# Minibinder design against a Pseudogymnoascus PPPDE domain-containing protein

The target is a PPPDE domain-containing protein from Pseudogymnoascus.

Target sequence (possibly one domain of the protein): MPRLYIAMYEAGTGNYEHWALCVDGDGDNAPTIFEVSGEHGTFAKSAVQDEPESRLLHKRNIAVGEVNERDMPELLKVIDDAKVDNETTEWNCQDYVIEILETLYEECIIDEDDEEFKRGMKKAKDKYFGPL

Starting minibinder: SKELLRELRRLLRLLVRRVELYKAGQISEEELNGTDGRRLVEAVIEAIYRLDGLRDPEEIKARVREELRRMGIDESIQDIVDRMLSEVMQ

Folding the sequences together gives this model.
């Protein structure tokens, strides 16, 4: 079953860590990194197959559960439909990740009894919010 | 609807973040209630209308407080949000 995790990166000159949602690849394939990049007003989403730990300033990964392989098309649709909010000052890359994960949980793509999701979301939310 | 509630909660999460910055001293009260803060509060009011049809200021404030309580948001933050709503709806 593909695993989900949040990769977190040290802020370069900003006031908050950069977050990306990562989904395990099958077999020999690298994970897919889903994120937004840019700053308020110019965020753009991307999906890249790469090892999140090999990218500059990587700090940690937080496991946030897993999905059944049969549900991968629905997971990808949730991510594809996710809002990029370039109009709200408070919205950033962390909200992108949180909103996708909450939607996956609400739509039962992540099992409601997934304890790794519950623990991981709590850990992530403890780090959610930095100085703007 | 499910989507309307999700949007309300998304906007409330962002509003709570703004209030937390204020409580931490990272933005002033003037900044808290500035143009961006007002715009976010107006979006919450519109989301309440779309979800529940409420237009009365006291009903809107009660509904927002109820939702923040369900989201586990601290009472001190609820109180600041209530004041921000009152500022916009005057």

All structures here are computed, and every binding outcome is a prediction from the modeled interface, not a measurement.

## 1. Arg17→Lys

The model says Arg17→Lys greatly strengthens the interface relative to the starting design. On binder helix 1, Arg17 rests against target Tyr128 and Phe129. Lys17 keeps the Tyr128 contact, leaves Phe129 and meets target Glu90 and Gly130. It also forms a salt bridge with target Asp95 and a hydrogen bond to the Glu90 backbone, while binder Gln26 picks up Phe129.

The charge is unchanged, so the gain probably comes from fit: lysine's compact ammonium group may settle between these partners better than arginine's broad guanidinium. This design becomes the template, the best so far, on which further substitutions are made.

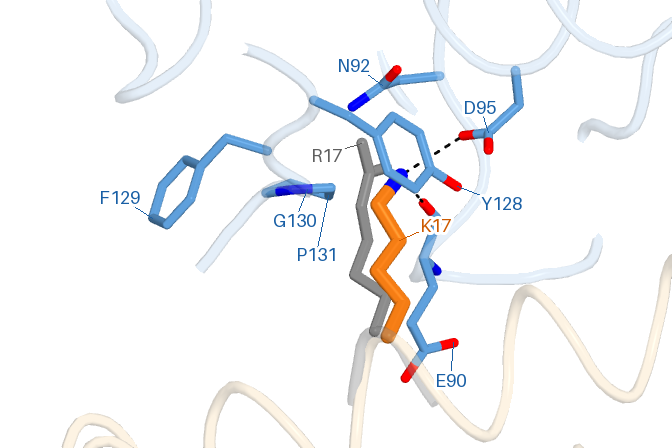
Arg17→Lys, with the old side chain in gray, the new one in orange, and target residues including Glu90, Asp95 and Tyr128 in blue. These views use one predicted model apiece and draw its polar contacts as dashes; the text goes by what most predictions agree on, which may be fewer bonds.

## 2. Gln26→Met

Against the template, Gln26→Met is predicted to be about equivalent. Gln26 sits in a binder loop and leans on target Phe129, whereas methionine only grazes target Asn15 and Leu132. Binder Lys17 also loses its contact with target Gly130. Neither lost contact appears to matter much, and the template keeps Gln26.

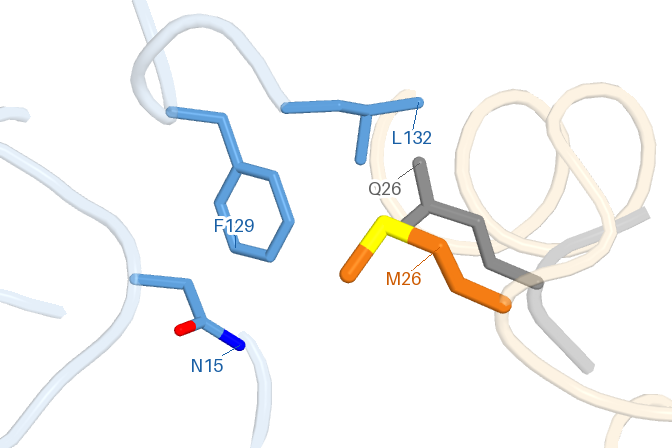
Gln26→Met beside target Asn15, Phe129 and Leu132.

## 3. Arg18→Met

With Arg18→Met included, the binder is expected to fall far short of the template. Arg18, on helix 1, lies along target Glu90 and forms a salt bridge with it. The methionine variant cannot be placed on the target with confidence, so its contacts are unknown. Methionine is long but neutral, which makes the loss of the charge pair a likely cause. Arg18 stays.

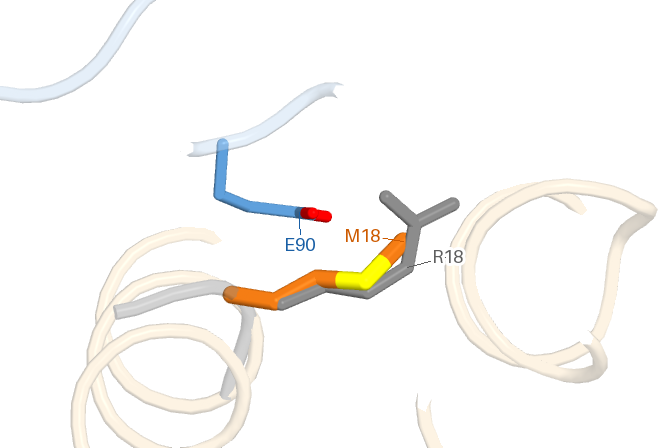
Arg18→Met laid onto the template's pose, next to target Glu90.

## 4. Leu40→Phe

In the model, Leu40→Phe sharply weakens the interface. Both side chains reach from binder helix 3 to target Thr88, so the differences lie elsewhere. Binder Leu21 and Gln26 come away from target Phe129, and binder Asp36 loses its hydrogen bond to target Thr89. The larger ring may shift how the binder sits. The substitution is dropped.

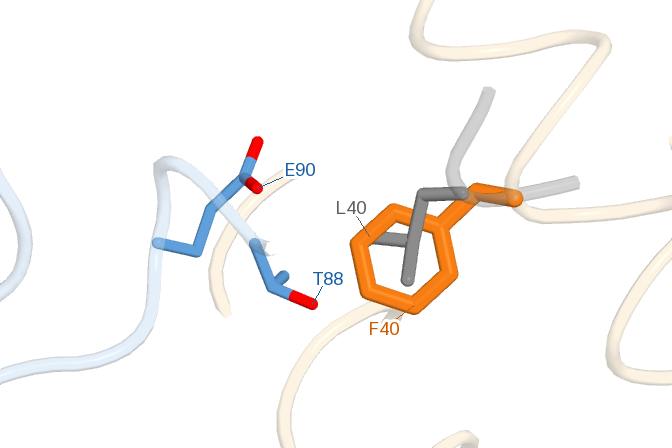
Leu40→Phe with target Thr88 and Glu90.

## 5. Arg18→Lys

Compared with the template, Arg18→Lys gives weaker predicted binding. Lysine preserves both the packing and the salt bridge with target Glu90. However, binder Leu14, Gln26 and Asp36 lose their packing against target Glu90, Phe129 and Thr89, respectively.

The penalty is smaller than with methionine, suggesting that positive charge supplies part of what this position needs and arginine's reach or shape supplies the rest. The template keeps Arg18.

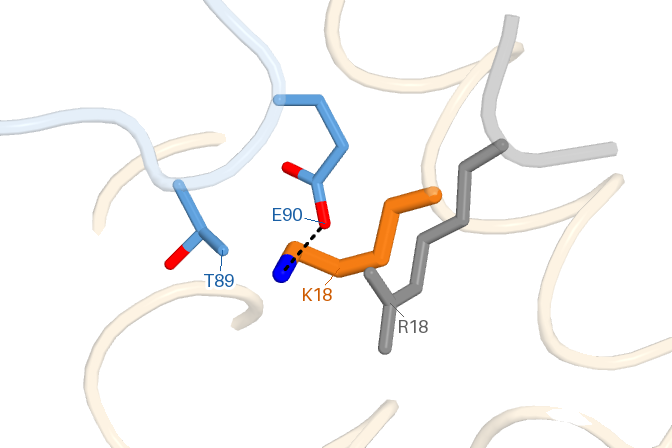
Arg18→Lys near target Thr89 and Glu90.

## 6. Lys17→Val

A binder carrying Lys17→Val is predicted to underperform the template by a wide margin. No reliable bound arrangement emerges for it. Valine is short and uncharged, so its side chain cannot reproduce lysine's salt bridge to target Asp95 or its hydrogen bond to the target Glu90 backbone. That plausibly explains the loss, and Lys17 is retained.

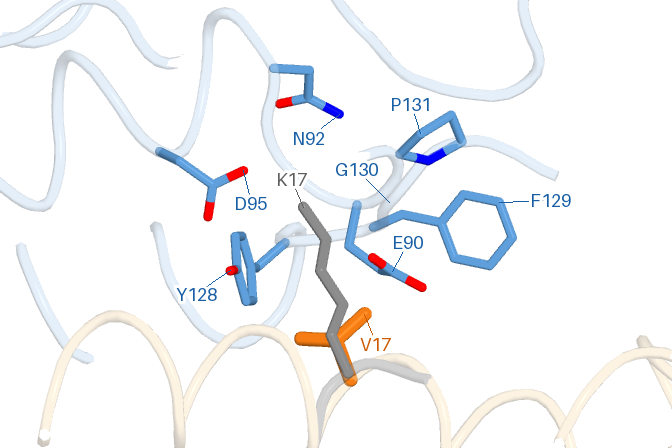
Lys17→Val overlaid on the template's pose, with target residues including Glu90, Asp95 and Tyr128.

## 7. Leu14→Phe

The model says Leu14→Phe greatly weakens the interface. Leu14, on helix 1, nestles against the target loop residues Thr88, Glu90 and Trp91. Phenylalanine keeps these partners and adds target Asp95. Binder Arg13 trades packing on target Glu99 for Tyr128, and binder Gln26 gains a hydrogen bond to target Asn15. Meanwhile, binder Lys2 and Arg6 lose their salt bridges to target Glu107.

The bulky ring may displace the helix enough to loosen its N-terminal end, so added local contact need not help the whole interface. Leu14 stays.

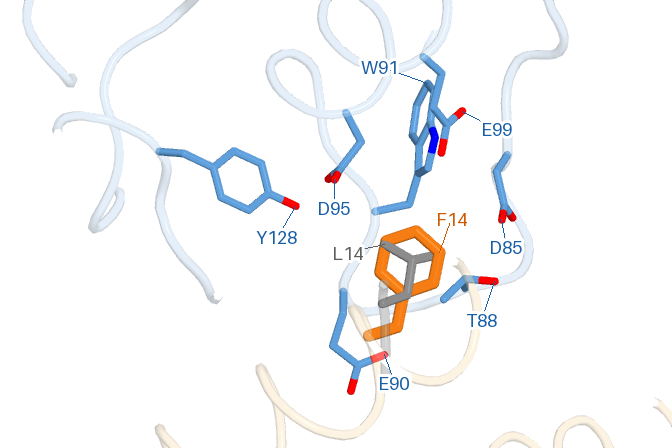
Leu14→Phe among target residues including Thr88, Glu90, Trp91 and Asp95.

## 8. Leu21→Ala

Set against the template, Leu21→Ala is computed to be roughly equivalent. Leu21, late in helix 1, touches target Phe129 and Leu132, while alanine makes no lasting contact. Binder Gln26 and Asp36 also stop packing against target Phe129 and Thr89, respectively. These contacts seem dispensable, but removing them brings no gain, so the template is unchanged.

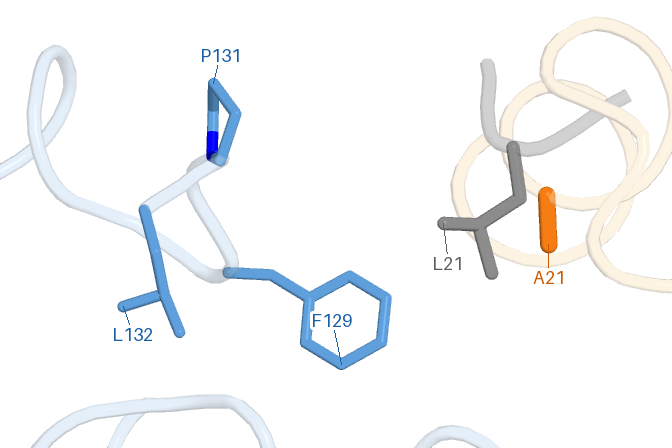
Leu21→Ala with target Phe129, Pro131 and Leu132.

## 9. Lys17→Glu

With Lys17→Glu in place, the binder is expected to trail the template badly. The model finds no dependable pose for the variant. A carboxylate here would face target Asp95 and the backbone of Glu90, which lysine engages with a positive, hydrogen-donating group, so repulsion is likely. Together with the arginine and valine results, this suggests that both charge and shape matter. The template keeps Lys17.

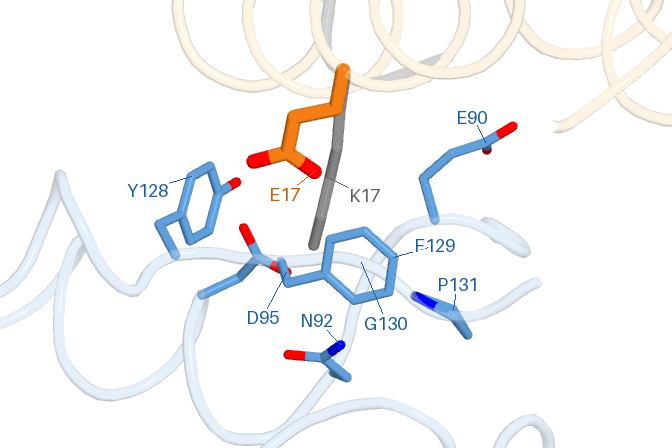
Lys17→Glu placed on the template's pose, near target residues including Glu90, Asn92 and Asp95.

## 10. Leu14→Glu

Modeling indicates that Leu14→Glu severely weakens the interface. The variant has no trustworthy placement on the target. Glutamate would replace leucine's nonpolar packing against target Thr88, Glu90 and Trp91 with a negative charge in an already acidic area. Since phenylalanine also fares poorly, the site appears to prefer a hydrophobic side chain of moderate size. Leu14 is retained.

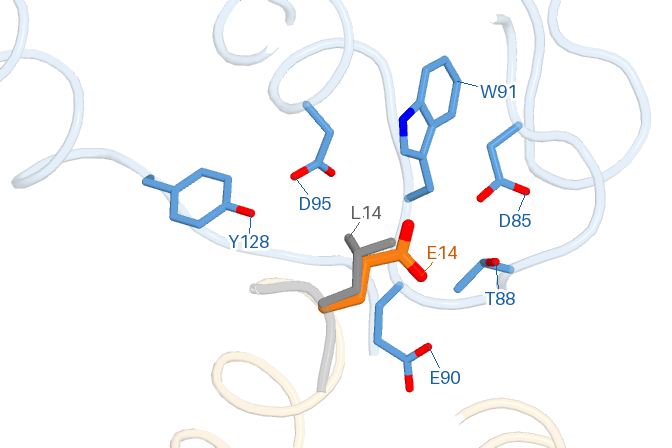
Leu14→Glu laid onto the template's pose, with target residues including Asp85, Glu90, Trp91 and Asp95.

## 11. Glu20→Leu

Relative to the template, Glu20→Leu gives stronger predicted binding. Glu20, on helix 1, has no stable partner on the target, whereas leucine settles against target Phe129 and Leu132. Binder Arg13 also gains a salt bridge with target Glu102 and packing against Ile98 and Tyr128. In exchange, binder Leu21 and Gln26 let go of Phe129, and Lys17 loses target Gly130.

Leucine probably covers this hydrophobic patch in a way that charged glutamate cannot, and the new Arg13 contacts may contribute. The design with Lys17 and Leu20 becomes the template.

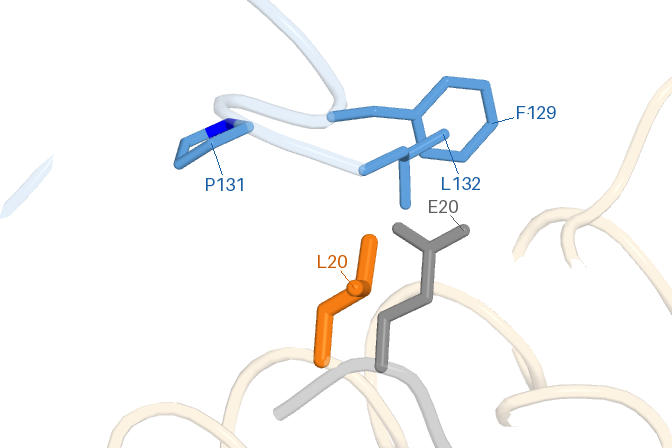
Glu20→Leu beside target Phe129, Pro131 and Leu132.

## 12. Ile48→Val

With Ile48→Val included, the binder is predicted to track the new template closely. Neither residue at this helix 3 position holds a contact with the target, so trimming a carbon presumably has little effect on the binding face. Ile48 stays.

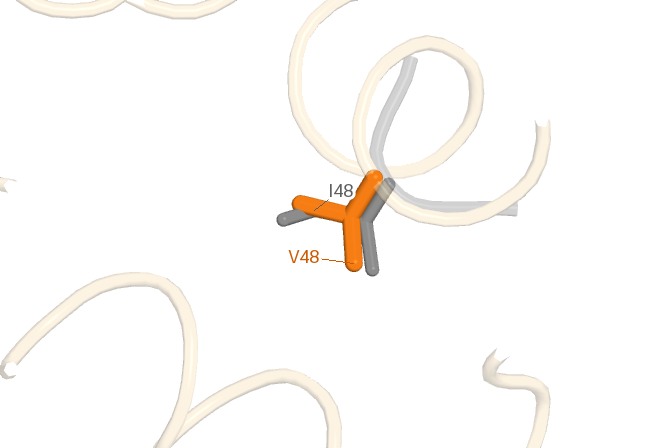
Ile48→Val, with no target residue close enough to draw.

## 13. Gln26→Met

The model says Gln26→Met, now made alongside Leu20, leaves the interface about as strong as before. In this template the loop glutamine only brushes target Asn15, and methionine finds no steady partner. As in trial 2, the position looks peripheral, and the substitution is not carried forward.

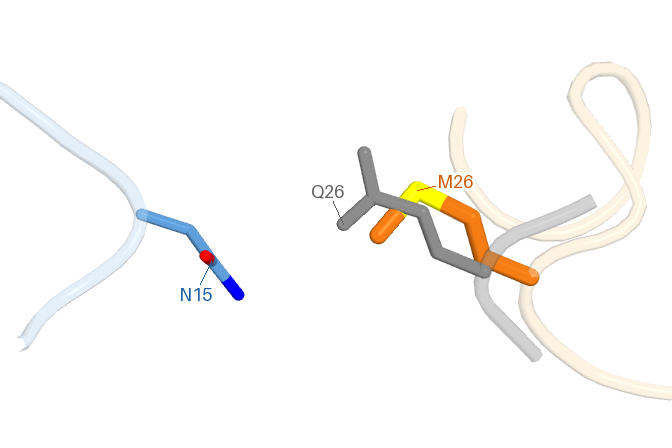
Gln26→Met near target Asn15.

## 14. Arg50→Lys

Against the template, Arg50→Lys comes out about equal in predicted binding. The substitution preserves the charge at a helix 3 position where neither side chain consistently reaches the target. That probably explains why the same exchange matters at binder positions 17 and 18 but not here. The template keeps Arg50.

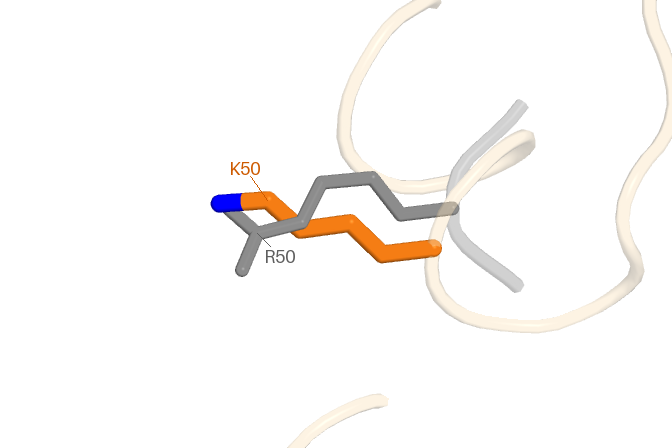
Arg50→Lys, with no target residue near enough to be shown.

## 15. Leu40→Ala

A binder with Leu40→Ala is expected to perform far below the template. Here Leu40 only skims target Thr88 and Glu90, and alanine has no lasting contact with either. Binder Leu14 also loses target Glu90, and binder Val16 loses target Phe129.

Leu40's own faint contacts do not explain so large a drop. Because both larger and smaller replacements are costly, it may act as a spacer that helps position helix 1. Leu40 stays.

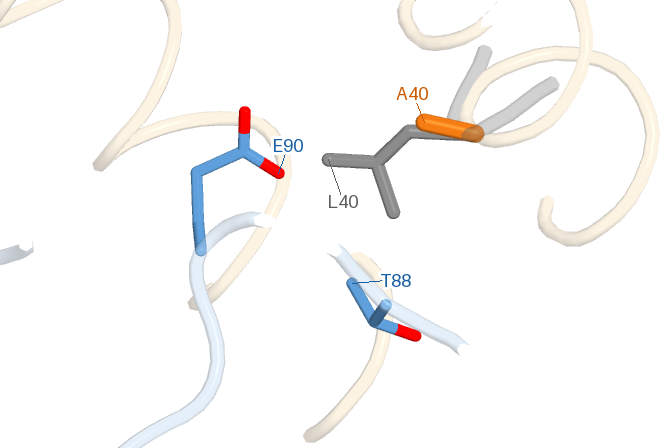
Leu40→Ala next to target Thr88 and Glu90.

## 16. Arg10→Lys

In the model, Arg10→Lys weakens the interface. On helix 1, lysine retains arginine's salt bridge with target Asp85 and its contact with Glu99, and adds packing against Asp85. Binder Lys17 gains a hydrogen bond to target Tyr128. However, binder Arg13 loses its salt bridge with target Glu102, and binder Val16 parts from target Phe129. Arginine's extra length may let it reach Asp85 without disturbing these other contacts. Arg10 is retained.

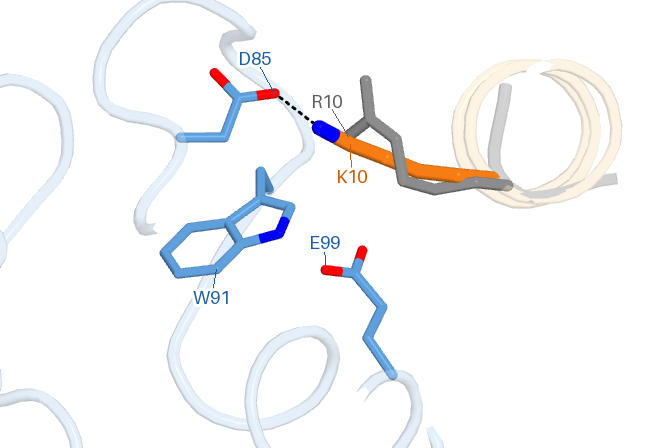
Arg10→Lys with target Asp85, Trp91 and Glu99.

## Final design

The best design is the template from trial 11, carrying Arg17→Lys and Glu20→Leu. It is predicted to bind far better than the starting design, and its interface is modeled with confidence.

Final sequence: SKELLRELRRLLRLLVKRVLLYKAGQISEEELNGTDGRRLVEAVIEAIYRLDGLRDPEEIKARVREELRRMGIDESIQDIVDRMLSEVMQ

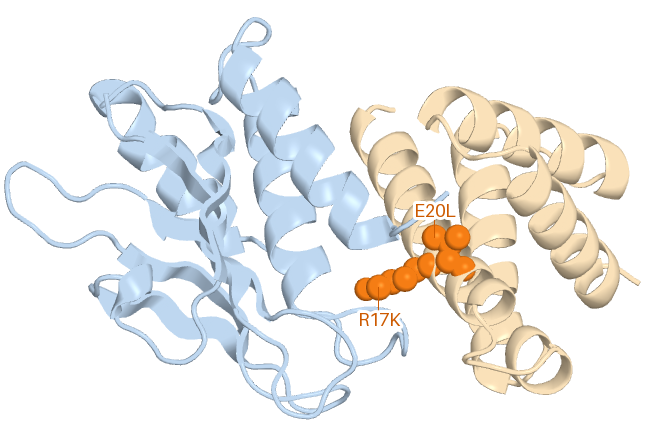
The whole final complex, with the target in pale blue, the binder in pale orange, and the substituted Lys17 and Leu20 side chains as orange spheres.

## What this target wants from a binder

The predictions favor a positively charged helix 1 laid along the target's acidic surface, with each basic side chain matched to its site. Binder position 17 does best with lysine, which engages target Asp95 and the Glu90 backbone. Positions 10 and 18 do better with arginine, paired with target Asp85 and Glu90, respectively. Binder Arg13 bridges to target Asp95, Glu99 and Glu102, binder Lys2 and Arg6 reach target Glu107, and binder Asp36 hydrogen-bonds to target Thr89, though none of these positions is tested by substitution.

Among the nonpolar sites, the predictions favor leucine at binder position 14 against the target loop around Trp91, at position 20 against target Phe129 and Leu132, and at position 40 near target Thr88. Binder positions 21, 26, 48 and 50 tolerate the substitutions tried but gain nothing from them.

The changes to avoid, according to the model, are acidic residues at binder positions 14 and 17, loss of positive charge at 17 or 18, bulky rings at 14 or 40, and shortening Leu40 to alanine. Arginine and lysine should not be assumed interchangeable where they meet the target.